The starting antibody Fv lay across a largely beta-stranded face of its target, a lactococcin 972 family bacteriocin from Latilactobacillus.

Target: MASAQAASADIPIASGQMELTQGQTPIMSCISKGGGTWYSGFSGTKVYSQYYHGSKKHSATAKNGWGAGVRNTQKAGIWAYSSVNSTLTGNKTYWAVY

Starting design: VH: EVQLVESGGGLVKPGGSLKLSCAASGFTISSYVMSWVRQTPEKRLEWVAMITTEGSYKYYPDSVKGRFTISRDNAKNTLYLQMSSLRSEDTAMYYCARGKNDRPFDYWGQGTLVTVSA VL: DIQMTQSPASQSASLGESVTITCLASQTVFNELAWYQQKPGKSPQLLIYAADKLADGVPSRFSGSGSGTKFSFKISSLQAEDFVSYYCQQYLELPYTFGGGTKLEIK

Predicted complex (target, then binder):
Amino acid sequence: MASAQAASADIPIASGQMELTQGQTPIMSCISKGGGTWYSGFSGTKVYSQYYHGSKKHSATAKNGWGAGVRNTQKAGIWAYSSVNSTLTGNKTYWAVY
Amino acid sequence: EVQLVESGGGLVKPGGSLKLSCAASGFTISSYVMSWVRQTPEKRLEWVAMITTEGSYKYYPDSVKGRFTISRDNAKNTLYLQMSSLRSEDTAMYYCARGKNDRPFDYWGQGTLVTVSA
Amino acid sequence: DIQMTQSPASQSASLGESVTITCLASQTVFNELAWYQQKPGKSPQLLIYAADKLADGVPSRFSGSGSGTKFSFKISSLQAEDFVSYYCQQYLELPYTFGGGTKLEIK
């Protein structure tokens, strides 16, 4: 069997995103997303994405309305955590499983 | 009419310094994230600096970090790029560009040429 | 850093034809991908953002598609002014990075 798709090892098998606006109640949930657990929301001056997957490589990404984004990628069983300074509008958070 | 006009480019020797300006008209830069993007002689585009609307945060790629400083004067509607320790690989057309919320670089200036040569 | 691999580097076509240009990202950029047009002697102009959304005033013959790591840019019914250069760009994370460009030439 050819492993030609190994060059696409960073292609998510599942992903999701959320847009966040300050002054709305952040949705922080401990629910299954892609077989893992995702927290997304504001704390202090920052917007956060935190994602855990017990069996697969995964990542969490936070991006503010200025366009500054950070990704954290982790092996199975390790929390992926990312944060950036929040803006009033245009904050985005992502999770992905690989 | 929206305009971004860069100036301050020129010929400089390696190790030298140069300060670019970008004058905006037709809009106020205070509402925008501003960036500098350069285009090399090989036509490759590289982002080189970004500054937030109020100037609280500045961002650079590793290739220019420590050598370039972006700044803004919102009262003068002007963006700046201070370049130091210039290298031959910094030779490029330098554009200023504005960003708006959920999209990058929705308007670009005409550019100013920087040539770094011995 | 996220590498953007754009293909082809150059493409010949005739007026009225359609062309497709591809960008591959080394890591997912979700839908945070833009396409620019650059006419000779001019600066780039935004055509597409969020992978598939037309910027204001951009003709509908331009379109974008894709998500994750593979993106396509299509020009339908090529006009004379379309035979210029095109670039993709990811803006998910810093540093923002561009594809190498595609020069579209008239046959």

H: and L: mark heavy- and light-chain residues, numbered sequentially along each chain, and unprefixed residues are the target's. All structures and outcomes here were computed from predicted interfaces, not measured.

The heavy chain gathered H:Val33, H:Thr52 and H:Tyr57 around Trp66, a loop residue. The light chain covered the strands, with L:Phe30 and L:Leu92 against Tyr94. Salt bridges joined L:Glu32 to Lys63 and Lys92, and L:Glu93 to Arg71. This design was the first incumbent, the best so far on which each new design was built.

Design 1 combined H:Asp102Val with L:Phe30Arg and scored far below the incumbent. No reliable pose was predicted. H:Asp102 had only grazed Lys92, whereas L:Phe30 had rested on Ser15, Tyr94 and Ala96. A charged arginine plausibly suited that largely nonpolar patch badly, though the mutations were not separated.

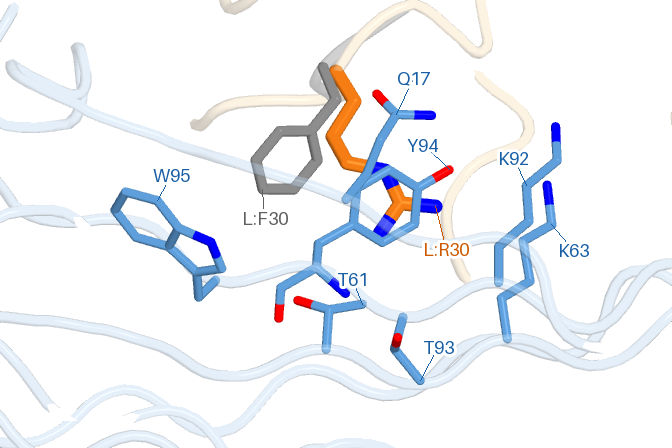
L:Phe30Arg laid onto the earlier pose near Lys63, Lys92 and Tyr94, with the old side chain gray, the new one orange and target residues blue. Throughout, dashed lines are the polar contacts of just the one model drawn; some don't hold up in repeat predictions, and the text doesn't count them.

Design 2, with H:Val33Ile, L:Glu32Asp, L:Leu92Met and L:Leu94Ile, was a poorer predicted binder. The isoleucines preserved the packing on Trp66 and Ala68, while the methionine exchanged Thr61 for Lys63 and stayed on Tyr94. L:Asp32 still paired with Lys63 but lost Lys92 and Tyr94, suggesting that glutamate's extra carbon supplied useful reach. CDR-L1 also lost contact with Ala96 and Tyr98.

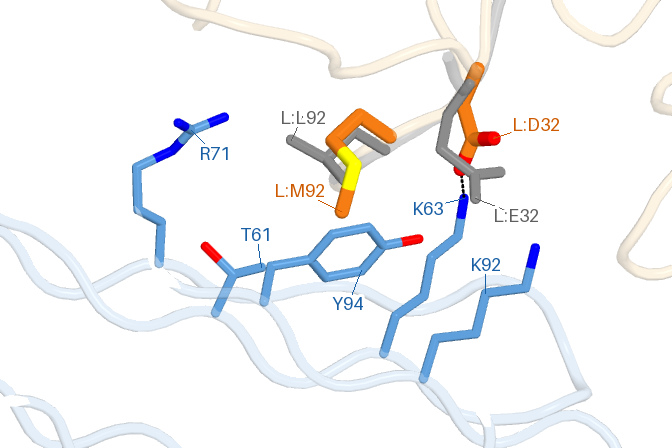
L:Leu92Met and L:Glu32Asp beside Thr61, Lys63, Lys92 and Tyr94.

Design 3 carried H:Thr52Ala, H:Thr53Leu, L:Thr28Ile and L:Leu92Ile, and predicted binding was reduced. H:Ala52 and L:Ile92 kept their predecessors' partners, H:Leu53 turned a glancing contact with Trp66 into packing, and L:Ile28 added Ala96. The contacts did not explain the decline.

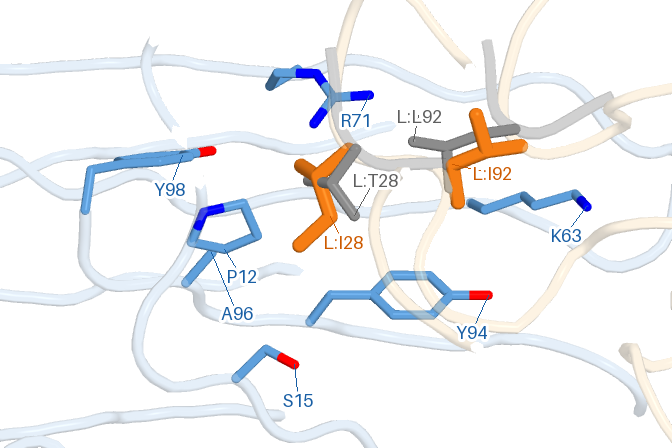
L:Thr28Ile and L:Leu92Ile with Pro12, Tyr94, Ala96 and Tyr98.

With H:Val33Ile and L:Phe30Leu in design 4, the modelled interface deteriorated sharply. The Fv had no dependable placement. Since H:Ile33 had still packed on Trp66 in design 2, suspicion fell on L:Leu30. Leucine is hydrophobic too, but may have lacked the broad, flat surface needed to span Ser15, Tyr94 and Ala96.

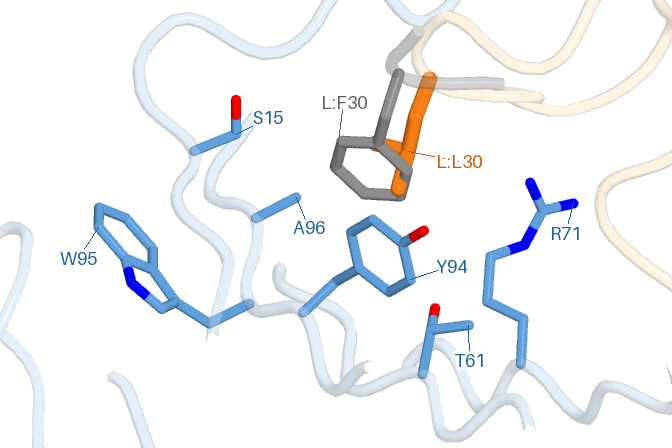
L:Phe30Leu next to Ser15, Tyr94 and Ala96.

Design 5 introduced H:Thr52Tyr, H:Thr53Phe, L:Thr28Trp and L:Glu32Leu, and was a much poorer predicted binder. Its pose was uncertain. Large rings replaced small threonines near Trp66 and Pro12, and leucine removed the acid serving Lys63 and Lys92. Crowding, lost charge pairing or both could have been responsible.

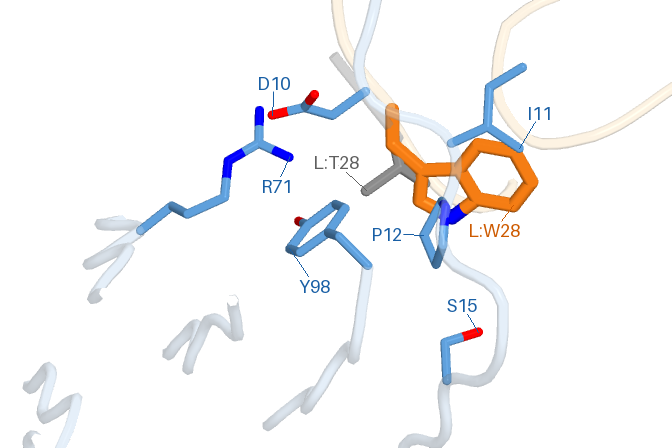
L:Thr28Trp near Pro12, Arg71 and Tyr98.

Design 6 made the single mutation L:Thr28Tyr and scored below the incumbent. The tyrosine kept the packing on Pro12 and the backbone hydrogen bond to Arg71, but no longer met Tyr98, and L:Phe30 lost Ala96. New contacts from H:Met50 to Ala68 and L:Leu94 to Gly69 did not compensate. The ring was probably too bulky for CDR-L1 to sit as before.

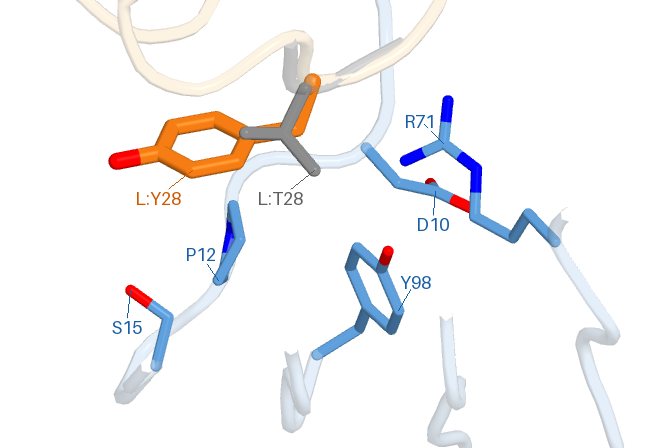
L:Thr28Tyr with Pro12, Arg71 and Tyr98.

In design 7, H:Tyr57Gln, H:Tyr59Arg, H:Asn101Met and L:Phe30Leu greatly reduced predicted binding. The model found no convincing pose. H:Asn101 had only brushed Gly65, but the tyrosines had covered Trp66, Asn85 and Ala68. With L:Phe30 gone as well, both chains lost aromatic packing, and blame could not be assigned.

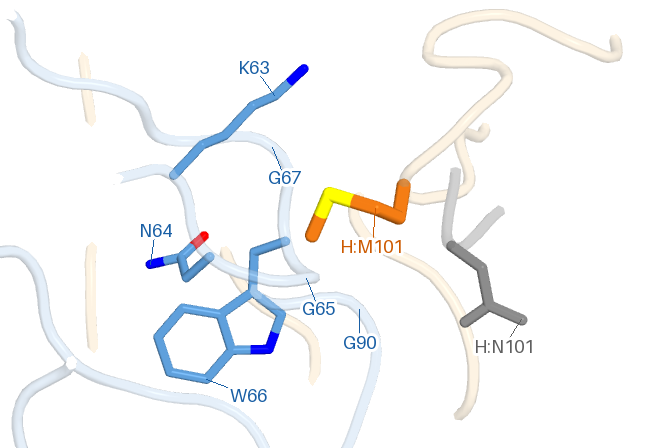
H:Asn101Met laid onto the earlier pose near Gly65, Trp66 and Gly90.

Design 8 tried H:Asn101Thr alone, leaving predicted binding essentially unchanged. Threonine packed against Gly65 and Gly90, where asparagine had made only a faint contact with Gly65. That closer fit brought no clear benefit, and the starting design remained the incumbent.

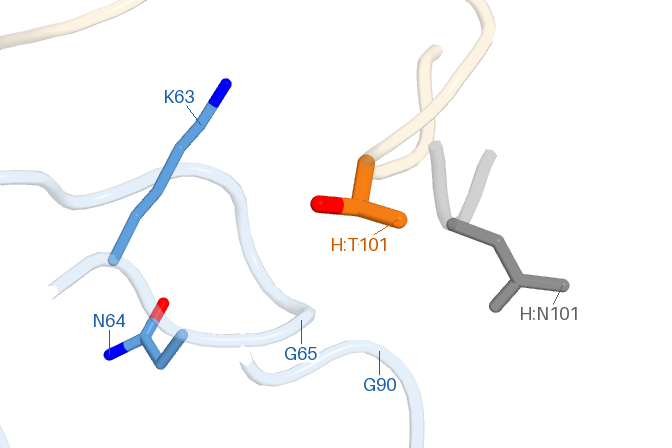
H:Asn101Thr beside Gly65 and Gly90.

Design 9 contained only L:Glu93Val, and the modelled interface improved. The salt bridge to Arg71 gave way to packing on Gly69 and Val70. Backbone hydrogen bonds appeared from L:Leu94 to Gly69 and from L:Ser26 to Asp10, and H:Met50 reached Ala68, although L:Glu32 stopped packing on Tyr94. Valine is compact and favors an extended backbone, so it may have seated CDR-L3 against the target strand. Surface salt bridges can be worth little once the cost of shedding water is paid. This became the incumbent.

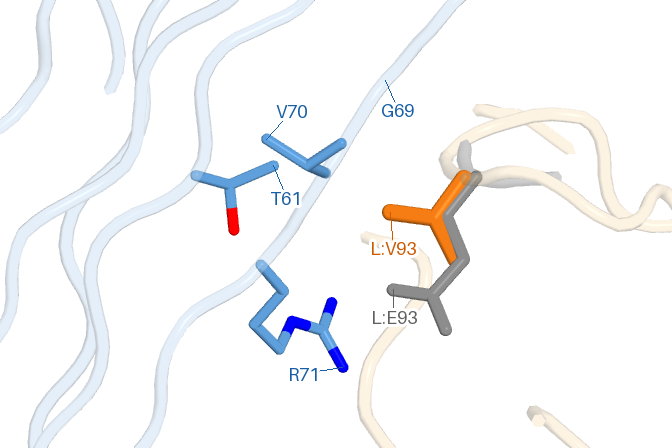
L:Glu93Val with Gly69, Val70 and Arg71.

Design 10 added H:Thr52Pro, H:Glu54Asp, L:Asn31Ala and L:Tyr91Asp, and scored above the incumbent. L:Asp91 kept the backbone hydrogen bond to Lys63 and added a salt bridge, giving that lysine another acidic partner. H:Pro52 stayed on Trp66, H:Asp54 newly grazed it, and position L:31 still had no steady contact. L:Gln27 met Arg71, while the L:Ser26 bond disappeared. The salt bridge was a plausible source of the gain, but was never isolated. All four mutations were carried forward.

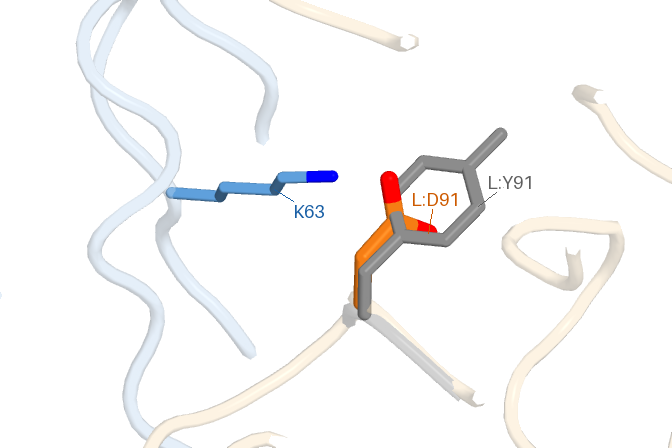
L:Tyr91Asp beside Lys63.

Design 11, bearing H:Tyr57Ile and H:Asp102Gly, scored about level with the incumbent. Isoleucine still packed on Trp66 but gave up tyrosine's packing and hydrogen bond with Asn85. Glycine traded a marginal contact with Lys92 for a backbone hydrogen bond to Gly65. The effects may have cancelled or simply been small, and neither mutation was kept.

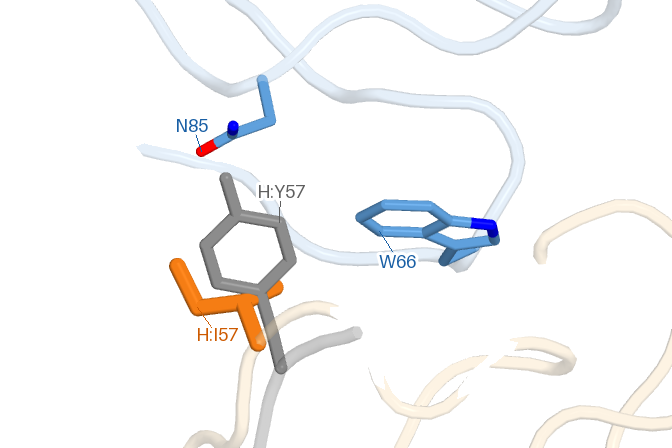
H:Tyr57Ile with Trp66 and Asn85.

Predicted binding also held steady in design 12, which paired H:Lys100Ala with L:Leu33Phe. Neither position had a lasting target contact before or after, consistent with the neutral result. The incumbent stayed.

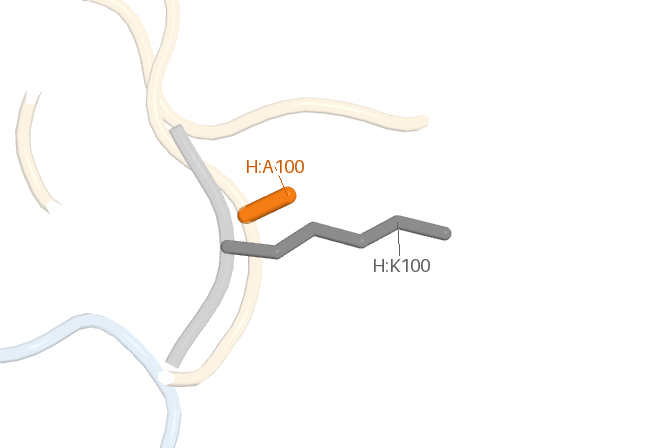
H:Lys100Ala, with no target residue close enough to be drawn.

Design 13 brought together H:Val33Phe, H:Asp54Ser, L:Val93Leu and L:Tyr96Leu, giving a poorer predicted binder. H:Phe33 extended to Gly65 and L:Leu93 to Arg71, while H:Ser54 lost the faint contact with Trp66. H:Asn101 gained hydrogen bonds, H:Met50 moved from Ala68 to Trp66, and L:Gln27 left Arg71. L:Leu96 could not reproduce tyrosine's hydrogen bond to the Gly67 backbone. Losing that polar anchor may have mattered, although the larger side chains could also have disturbed the fit.

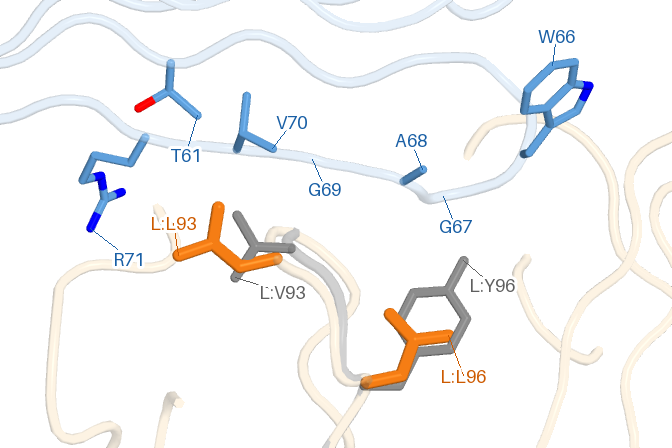
L:Val93Leu and L:Tyr96Leu with Gly67, Gly69, Val70 and Arg71.

Design 14 joined H:Asn101Thr to H:Arg103Ile, and predicted binding was improved. H:Thr101 hydrogen-bonded to the backbone of Gly65, which asparagine had only skimmed, and L:Tyr96 gained packing on Gly67. Position H:103 had no steady contact with either side chain. Because the threonine alone had been neutral in design 8, the gain may have depended on the newer background or on H:Ile103, perhaps through reshaping CDR-H3 or removing positive charge facing a lysine-bearing surface. Both mutations entered the new incumbent, in which H:Asp102 formed a salt bridge with Lys92.

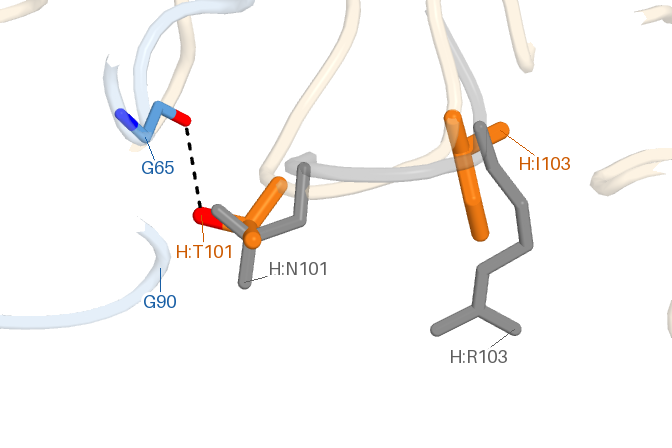
H:Asn101Thr and H:Arg103Ile near Gly65 and Gly90.

Design 15 had H:Tyr59Gly, H:Asp102Pro, L:Asp91Val and L:Tyr96Gln, and fell far below the incumbent in score. The salt bridges from H:Asp102 to Lys92 and L:Asp91 to Lys63 vanished, though L:Val91 kept the backbone hydrogen bond. L:Gln96 still bonded to Gly67 but no longer packed on it. The heavy chain also lost its contacts with Ala68 and Asn85. Charge pairing and aromatic packing went together, so their separate costs were unknown.

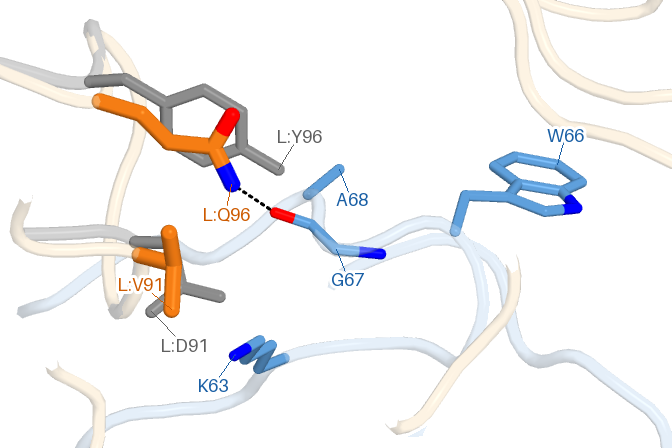
L:Asp91Val and L:Tyr96Gln with Lys63, Gly67 and Ala68.

L:Gln27Asp, in design 16, left predicted binding about the same. Glutamine's hydrogen bond to Arg71 became a salt bridge, and the aspartate also packed on Arg71 and Tyr98 and hydrogen-bonded to the latter. However, it sat near the like-charged Asp10, and L:Thr28 lost Tyr98, which may have offset the gains. It was not retained.

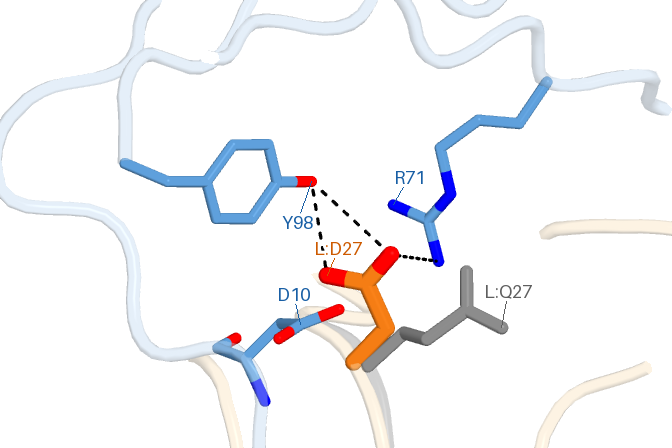
L:Gln27Asp among Asp10, Arg71 and Tyr98.

Design 17 made the mutation L:Thr28Val and scored on a par with the incumbent. Valine, nearly the same shape as threonine, preserved the packing on Pro12 and Tyr98 and the backbone hydrogen bond to Arg71. The hydroxyl therefore seemed dispensable, but the incumbent was kept.

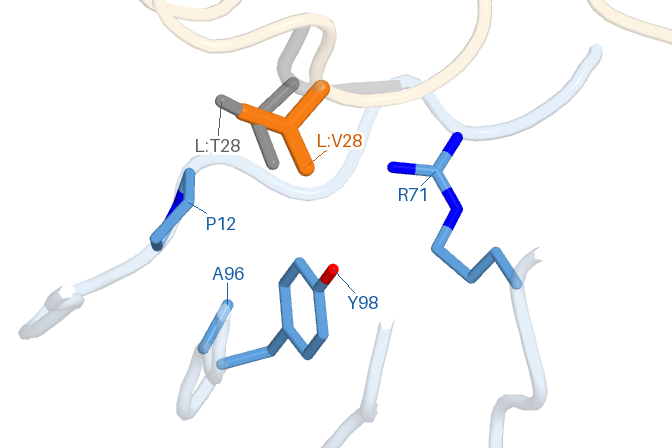
L:Thr28Val with Pro12, Arg71 and Tyr98.

The best overall was design 14, a far better predicted binder than the start, with a confidently modelled interface. It carried H:Thr52Pro, H:Glu54Asp, H:Asn101Thr, H:Arg103Ile, L:Asn31Ala, L:Tyr91Asp and L:Glu93Val.

Final design: VH: EVQLVESGGGLVKPGGSLKLSCAASGFTISSYVMSWVRQTPEKRLEWVAMIPTDGSYKYYPDSVKGRFTISRDNAKNTLYLQMSSLRSEDTAMYYCARGKTDIPFDYWGQGTLVTVSA VL: DIQMTQSPASQSASLGESVTITCLASQTVFAELAWYQQKPGKSPQLLIYAADKLADGVPSRFSGSGSGTKFSFKISSLQAEDFVSYYCQQDLVLPYTFGGGTKLEIK

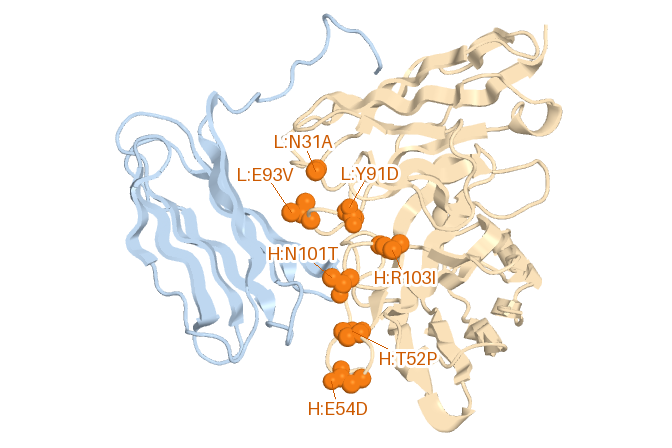
The whole final complex, with the target pale blue, the binder pale orange and side chains differing from the start as orange spheres.

The predictions favored acidic side chains facing Lys63 and Lys92, with the longer glutamate at L:32 and aspartates at L:91 and H:102. Arg71 did not appear to need an acid. Valine was preferred to glutamate at L:93, against Gly69 and Val70, and this was the only gain traced to a single mutation. Around Tyr94, the favored arrangement was phenylalanine at L:30 and leucine at L:92, while L:28 suited a small branched residue between Pro12 and Tyr98.

Along the stretch from Gly65 to Gly69, the best model hydrogen-bonded to the target's backbone through H:Thr101, L:Tyr96 and the main chain of L:Leu94. It packed Trp66 with compact residues at H:33 and H:52 plus H:Tyr57, and covered Ala68 with H:Met50, H:Tyr59 and L:Leu94.

The predictions argued against a bulky ring at L:28 and, less directly because other mutations came along, against replacing L:Phe30, L:Glu32 or L:Tyr96, or stripping the lysines of their acidic partners. Extra contacts alone did not reliably improve predicted binding.